# Side-chain replacements in a nanobody designed against phasin

The starting design is a 118-residue nanobody modeled against a helical stretch of phasin from a Pseudomonadota bacterium.

Target sequence: MVNNMDVQKLSQESLDRAMRWFGDWNKNWQAIANEISDYSKRSFEQSTKAFEKLLSAKSMEQAIEIQTDYARRACEDYLQEMTKLGNMYANFAKEVYKPLDTGN

Starting design: QVQLQESGGGLVQPGGSLRLSCIASGRTFSIYVVGWFRQVPGKERTFVSGIGWNVGFTYYVNSVKGRFTISRDRAKNTVYLQMNSLKPEDTAVYYCAALLDGEDYTYWGQGTQVTVSS

Modelled complex:
Amino acid sequence: MVNNMDVQKLSQESLDRAMRWFGDWNKNWQAIANEISDYSKRSFEQSTKAFEKLLSAKSMEQAIEIQTDYARRACEDYLQEMTKLGNMYANFAKEVYKPLDTGN
Amino acid sequence: QVQLQESGGGLVQPGGSLRLSCIASGRTFSIYVVGWFRQVPGKERTFVSGIGWNVGFTYYVNSVKGRFTISRDRAKNTVYLQMNSLKPEDTAVYYCAALLDGEDYTYWGQGTQVTVSS
């Protein structure tokens, strides 16, 4: 006897897994997008603060110091962000290792 | 609860184009992702393309990359699948599916037939 209900159950579980895989795929991309957005907001705020300090600078020496401090902090923040994004991409690659495209 | 209604299927010649629509109703504010699947008689339903509801990230299986484009219009609660350069192997019933945030259930439409034949 052919158990059509058993075949339908297996097919339904496969479809549910496909949707959950895509949901997780989307979740990982949303997390990366949110992190990039958060970094962009922080970077903009720091550049605004540096600009305000430059407008109040009383000497060339002070202006150079403000720019140098900003550049150093921006570089450090960038490297930290690349490390964080790299870790997020690595975790994402583990999820994507289970592709949905089986050649069907 | 979400209800999905597909439309836009039909008969088209090889190389032709069709645009499928999937209109969602009900608790649409909870929609998380929407996908398109297709089923050839005698075979299992397979994933074709998907889109994230909020940010709009898209995914395509290799067999349709460059030919199909998924998009969504959140104001109209509608997801589109633009199918270009259609081939006879694209002939199938196309289903829209949605996953809502915080739910394990996949919601399905009733399907729309796409036939690519000369």

Numbering is sequential along each chain, not by an antibody scheme. The nanobody's framework and CDR3 cover the target around Leu15 and Met19, CDR1 meets Gly23 and Lys27, and CDR2 lies along Trp25, Trp29 and Gln30. All structures and binding effects here are computed, and none has been tested experimentally.

## V33M and F57V

Binder Val33 contacts target Phe22, Gly23 and Asn26, while binder Phe57 rests on target Trp25, Trp29, Gln30 and Ala33. Replacing both is predicted to weaken binding. No reliable pose emerges; methionine may crowd its site, or valine may cover too little of the tryptophans.

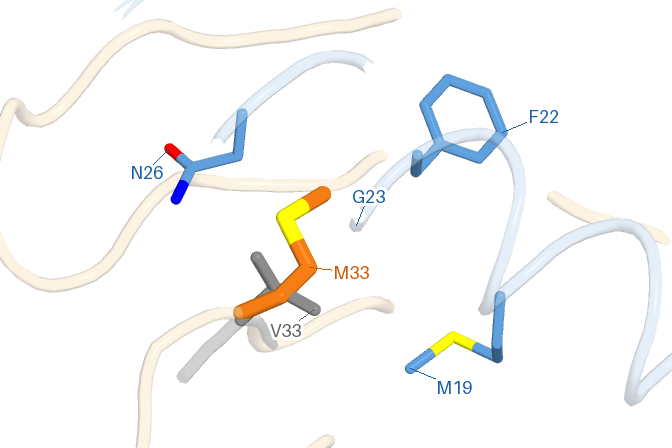
V33M near target Phe22, Gly23 and Asn26, with the old side chain gray, the new one orange and target residues blue. These views use one predicted model apiece and draw its polar contacts as dashes; the text follows the consensus of the predictions, so the two can differ.

## Y32D and G50Y

Binder Tyr32 lies against target Gly23 and Lys27 and hydrogen-bonds to their backbone; binder Gly50 grazes target Phe22. Predicted binding weakens, and the placement becomes uncertain. Losing a ring at 32 or adding bulk at 50 could be responsible.

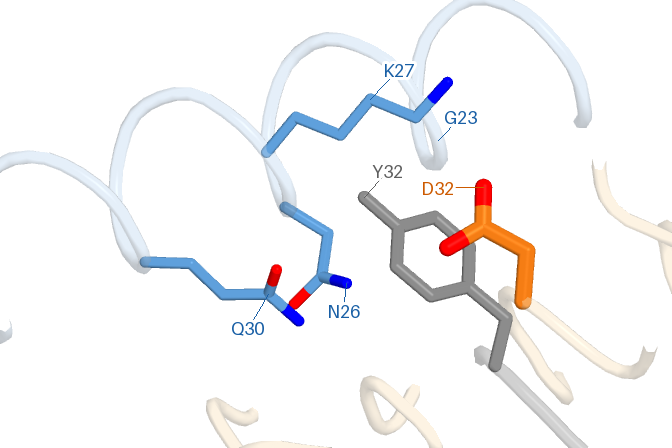
Y32D near target Gly23 and Lys27.

## F57M and T58L

This design replaces binder Phe57, on the target's tryptophans, and Thr58, which only brushes target Trp25. It is predicted to bind more weakly. There is no dependable pose to inspect, though flexible methionine may substitute poorly for a flat ring.

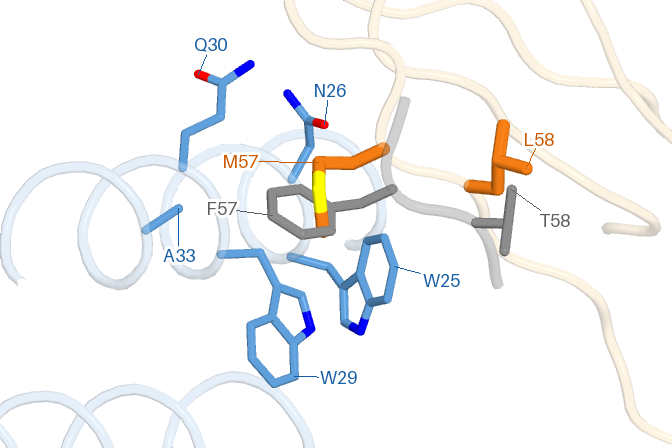
F57M and T58L near target Trp25 and Trp29.

## V55F

Binder Val55 contacts target Gln30. Phenylalanine here is predicted to strengthen binding, and this design becomes the current lead. The ring reaches target Ala33 as well as Gln30, probably burying more helix surface. That apparently outweighs two losses in this model: binder Tyr32's hydrogen bond to Gly23 and binder Phe57's contact with Ala33.

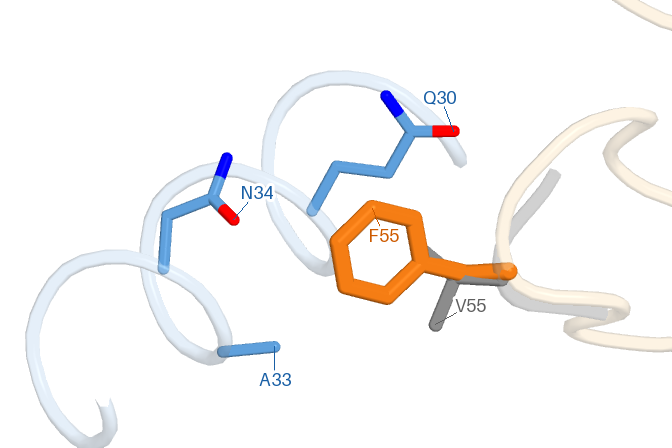
V55F beside target Gln30, Ala33 and Asn34.

## Y32H and Y105K

In the current lead, binder Tyr32 touches target Gly23 and Lys27, bonding to the latter's backbone; binder Tyr105 has no consistent target contact. The pair is predicted to strengthen binding, and both replacements join V55F in the current lead. His32 bonds to the Gly23 backbone instead and adds contact with target Asn26, while Lys105 also lacks a steady partner. The compact polar ring may fit better, but its effect is not isolated.

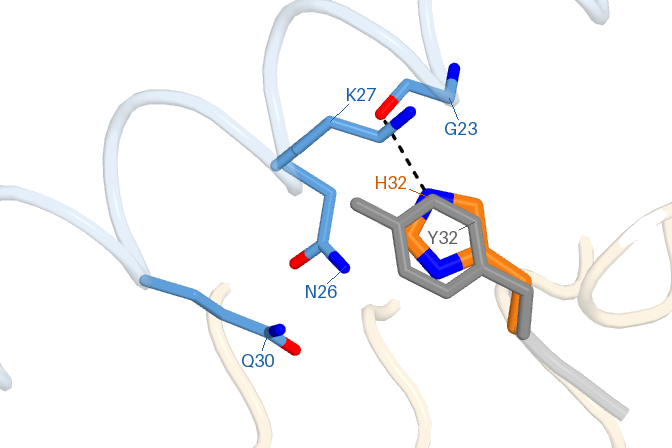
Y32H among target Gly23, Asn26 and Lys27.

## G52L and A98I

Binder Gly52 lightly touches target Phe22 and Asn26, as binder Ala98 does target Met19. Enlarging both is predicted to weaken binding sharply. The pose is unreliable, perhaps because one or both sites lack room for a branched side chain.

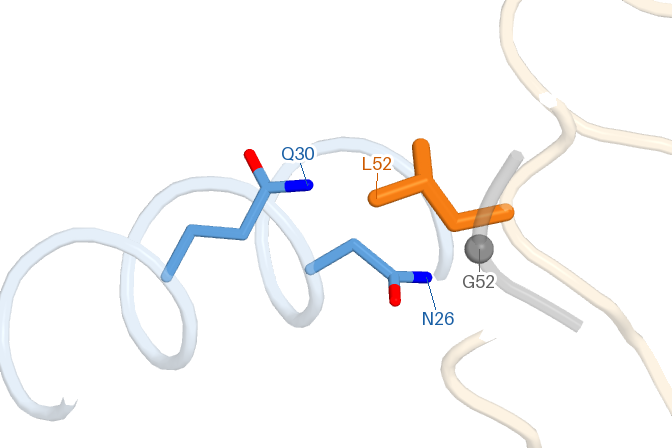
G52L near target Asn26 and Gln30.

## H32L and V34W

Binder His32 contacts target Gly23, Asn26 and Lys27, and binder Val34 skims target Phe22. With both replaced, predicted binding is much weaker. Leu32 loses the hydrogen bond and the Asn26 contact, while Trp34 adds no packing and may strain the fold. A new salt bridge from binder Asp101 to target Lys27 and a backbone bond from binder Thr106 to target Asp16 do not compensate.

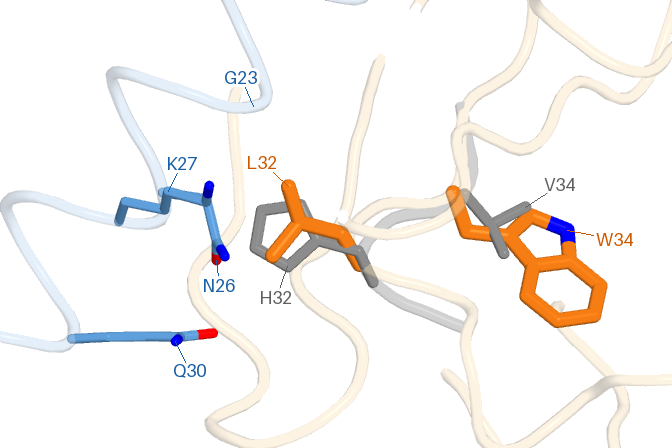
H32L and V34W, with target Gly23, Asn26 and Lys27.

## V33I and F55Y

Binder Val33 sits against target Phe22, Gly23 and Asn26, and binder Phe55 against target Gln30 and Ala33. These conservative replacements leave predicted binding essentially unchanged and are not retained. Ile33 adds contact with target Met19 and Tyr55 hydrogen-bonds to target Asn34, so the contacts alone do not explain the tie.

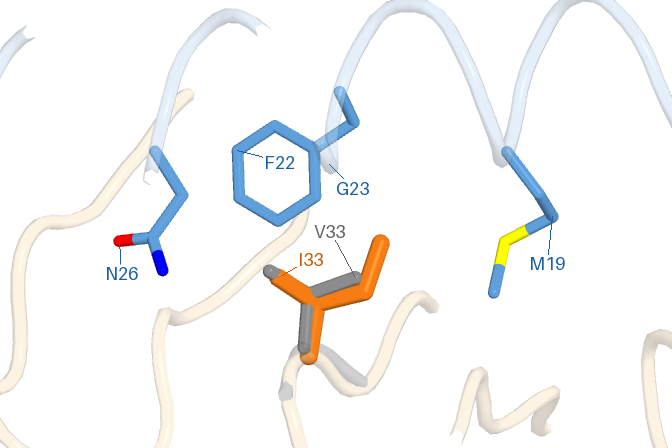
V33I beside target Met19, Phe22, Gly23 and Asn26.

## G50L and F57Y

Binder Gly50 borders target Phe22, and binder Phe57 covers the patch around target Trp25 and Trp29. The model predicts a large weakening of binding and cannot place the nanobody confidently. As with G50Y, crowding at 50 is plausible, although tyrosine's added hydroxyl may also matter.

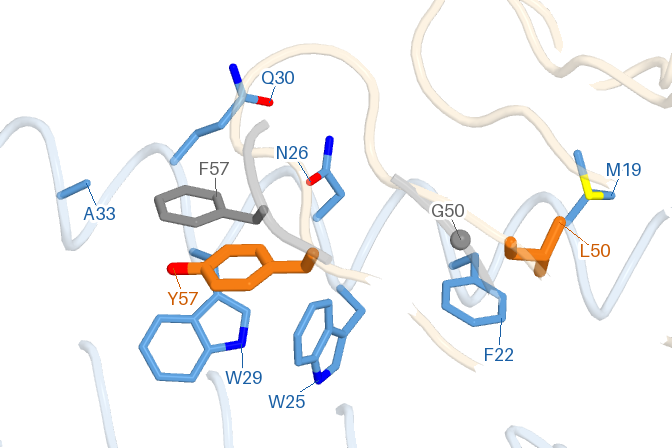
G50L and F57Y near target Phe22, Trp25 and Trp29.

## G52P and Y59F

Binder Gly52 lies just at target Phe22 and Asn26, while binder Tyr59 nestles against target Trp21, Phe22 and Trp25. Binding is predicted to weaken greatly, with no trustworthy pose. Proline may distort CDR2, or the tyrosine hydroxyl may be missed.

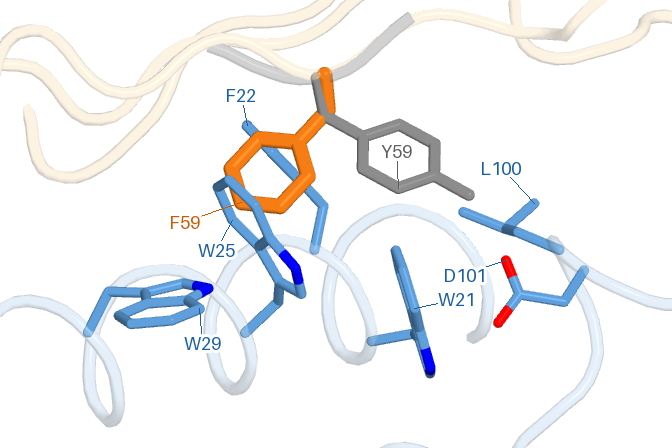
Y59F near target Trp21, Phe22 and Trp25, with the variant laid onto the earlier design's pose.

## A97W and T106H

Binder Ala97 and Thr106 both contact target Met19, and Thr106 hydrogen-bonds to target Asp16. Together the replacements are predicted to weaken binding. Trp97 reaches target Phe22, but His106 loses the Asp16 bond. Binder Glu44 and Trp108 gain contacts with target Ser11 and Met19, respectively, while binder Val33 leaves Gly23 and Leu99 leaves Met19, suggesting that added bulk shifts the interface.

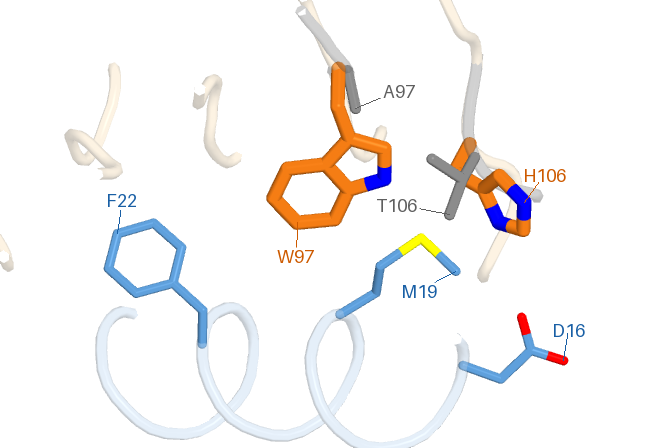
A97W and T106H near target Asp16, Met19 and Phe22, with the old binder laid onto the new pose.

## H32T and F57W

This design replaces binder His32, bonded to the backbone of target Gly23, and Phe57, on the target's tryptophans. Predicted binding falls steeply. Thr32 merely grazes target Asn26, and Trp57 keeps Trp25 and Trp29 but not Gln30 or Ala33. Poorer coverage at either site could explain the decline.

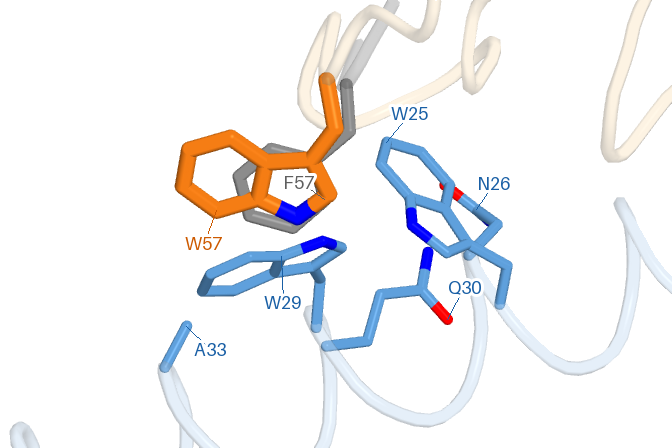
F57W beside target Trp25, Trp29 and Gln30.

## N54D and T106S

Binder Asn54 sits at the edge of target Gln30; binder Thr106 bonds to target Asp16 and touches Met19. This pair is predicted to strengthen binding and is carried into the current lead. Asp54 remains peripheral. Ser106 keeps threonine's contacts and adds a backbone hydrogen bond to Asp16, and binder Leu99 now reaches target Arg20. Removing a methyl group may let CDR3 settle closer, though Asp54 could also contribute.

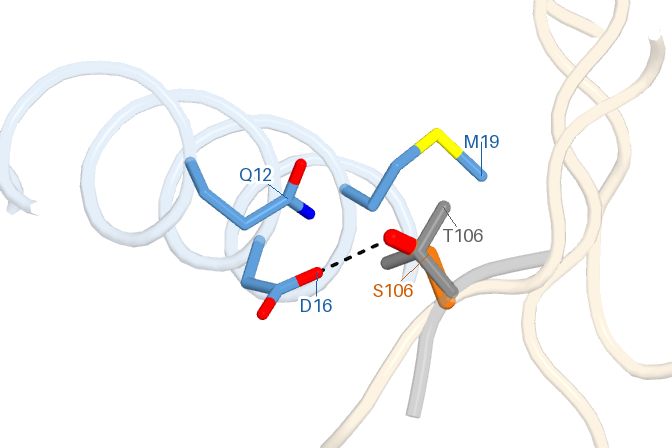
T106S beside target Gln12, Asp16 and Met19.

## D104N

Binder Asp104 lies against target Arg20 and makes a backbone hydrogen bond to it. Asparagine is predicted to make no appreciable difference to binding, so the current lead stands. Both interactions persist, suggesting that they do not need the negative charge.

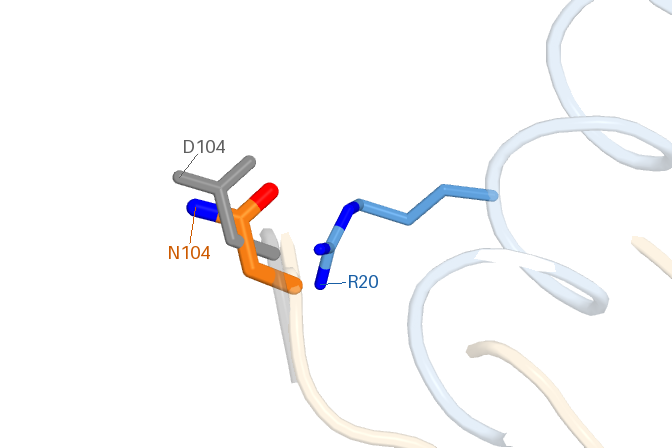
D104N beside target Arg20.

## G35A and G52D

Binder Gly35 makes glancing contact with target Met19, and binder Gly52 with target Phe22 and Asn26. Far weaker binding is predicted, without a credible pose. Every design replacing Gly52 has lost its pose, which suggests a need for glycine's size or flexibility, although each carries a second replacement.

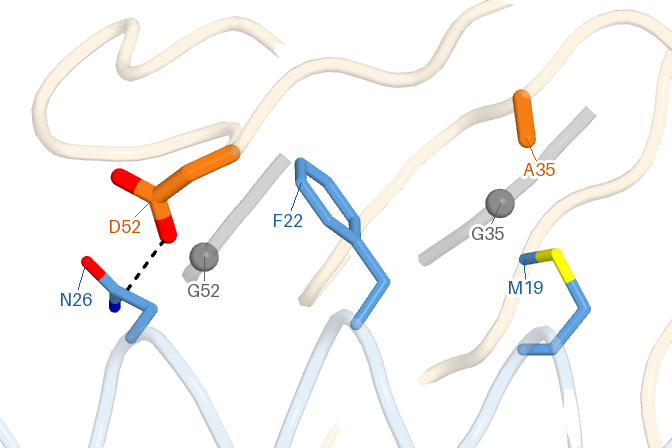
G35A and G52D near target Met19, Phe22 and Asn26.

## I51K

Binder Ile51 has only marginal contact with target Phe22. Lysine here is predicted to weaken binding severely. It remains marginal itself, but binder Phe57 loses its packing against target Gln30 and binder Tyr59 loses Trp21, while binder Phe55 and Phe57 gain backbone bonds to Gln30 and Asn26, respectively. Isoleucine probably supports CDR2 from within the fold, where a charge is poorly accommodated.

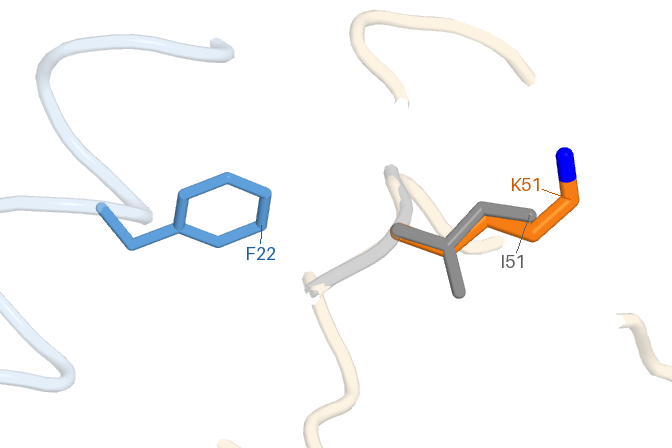
I51K near target Phe22.

## The final design

The best design overall carries Y32H, N54D, V55F, Y105K and T106S. It is predicted to bind much more strongly than the starting design, with moderate confidence in the modeled interface.

Final design: QVQLQESGGGLVQPGGSLRLSCIASGRTFSIHVVGWFRQVPGKERTFVSGIGWDFGFTYYVNSVKGRFTISRDRAKNTVYLQMNSLKPEDTAVYYCAALLDGEDKSYWGQGTQVTVSS

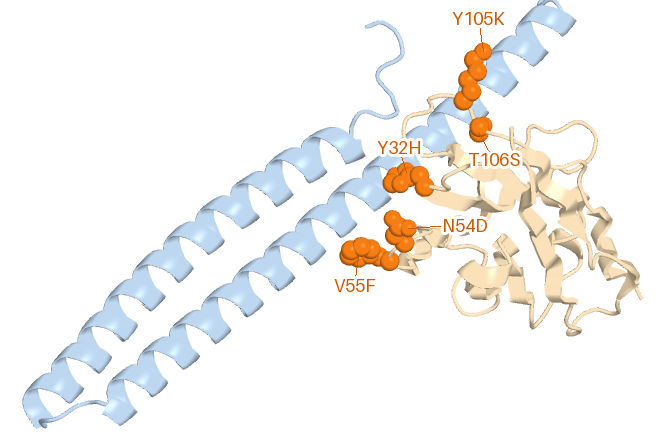
The final complex, with the target pale blue, the binder pale orange and side chains that differ from the start as orange spheres.

## What the target favors

The predictions favor broad, largely nonpolar coverage of the phasin helix. Binder Phe37, Arg45, Ala97, Leu99 and Trp108 cover the region of target Leu15 and Met19, and binder Val33 and Phe47 meet target Phe22. Aromatic rings suit the rest: binder Tyr59 at target Trp21, Phe22 and Trp25, Phe57 at Trp25 and Trp29, and Phe55 at Gln30, Ala33 and Asn34. Of the retained replacements, only V55F is shown to help on its own.

Compact polar groups appear to suit the remaining anchors, with binder His32 bonding to the backbone of target Gly23 and binder Ser106 to target Asp16. At binder position 104, aspartate and asparagine serve about equally against target Arg20.

The predictions disfavor lysine at binder position 51. With the caution due to paired replacements, they also argue against replacing binder Gly35, Gly50, Gly52 or Phe57, or adding bulk at 97 and 98. A residue with little target contact may still shape the surface that meets the helix.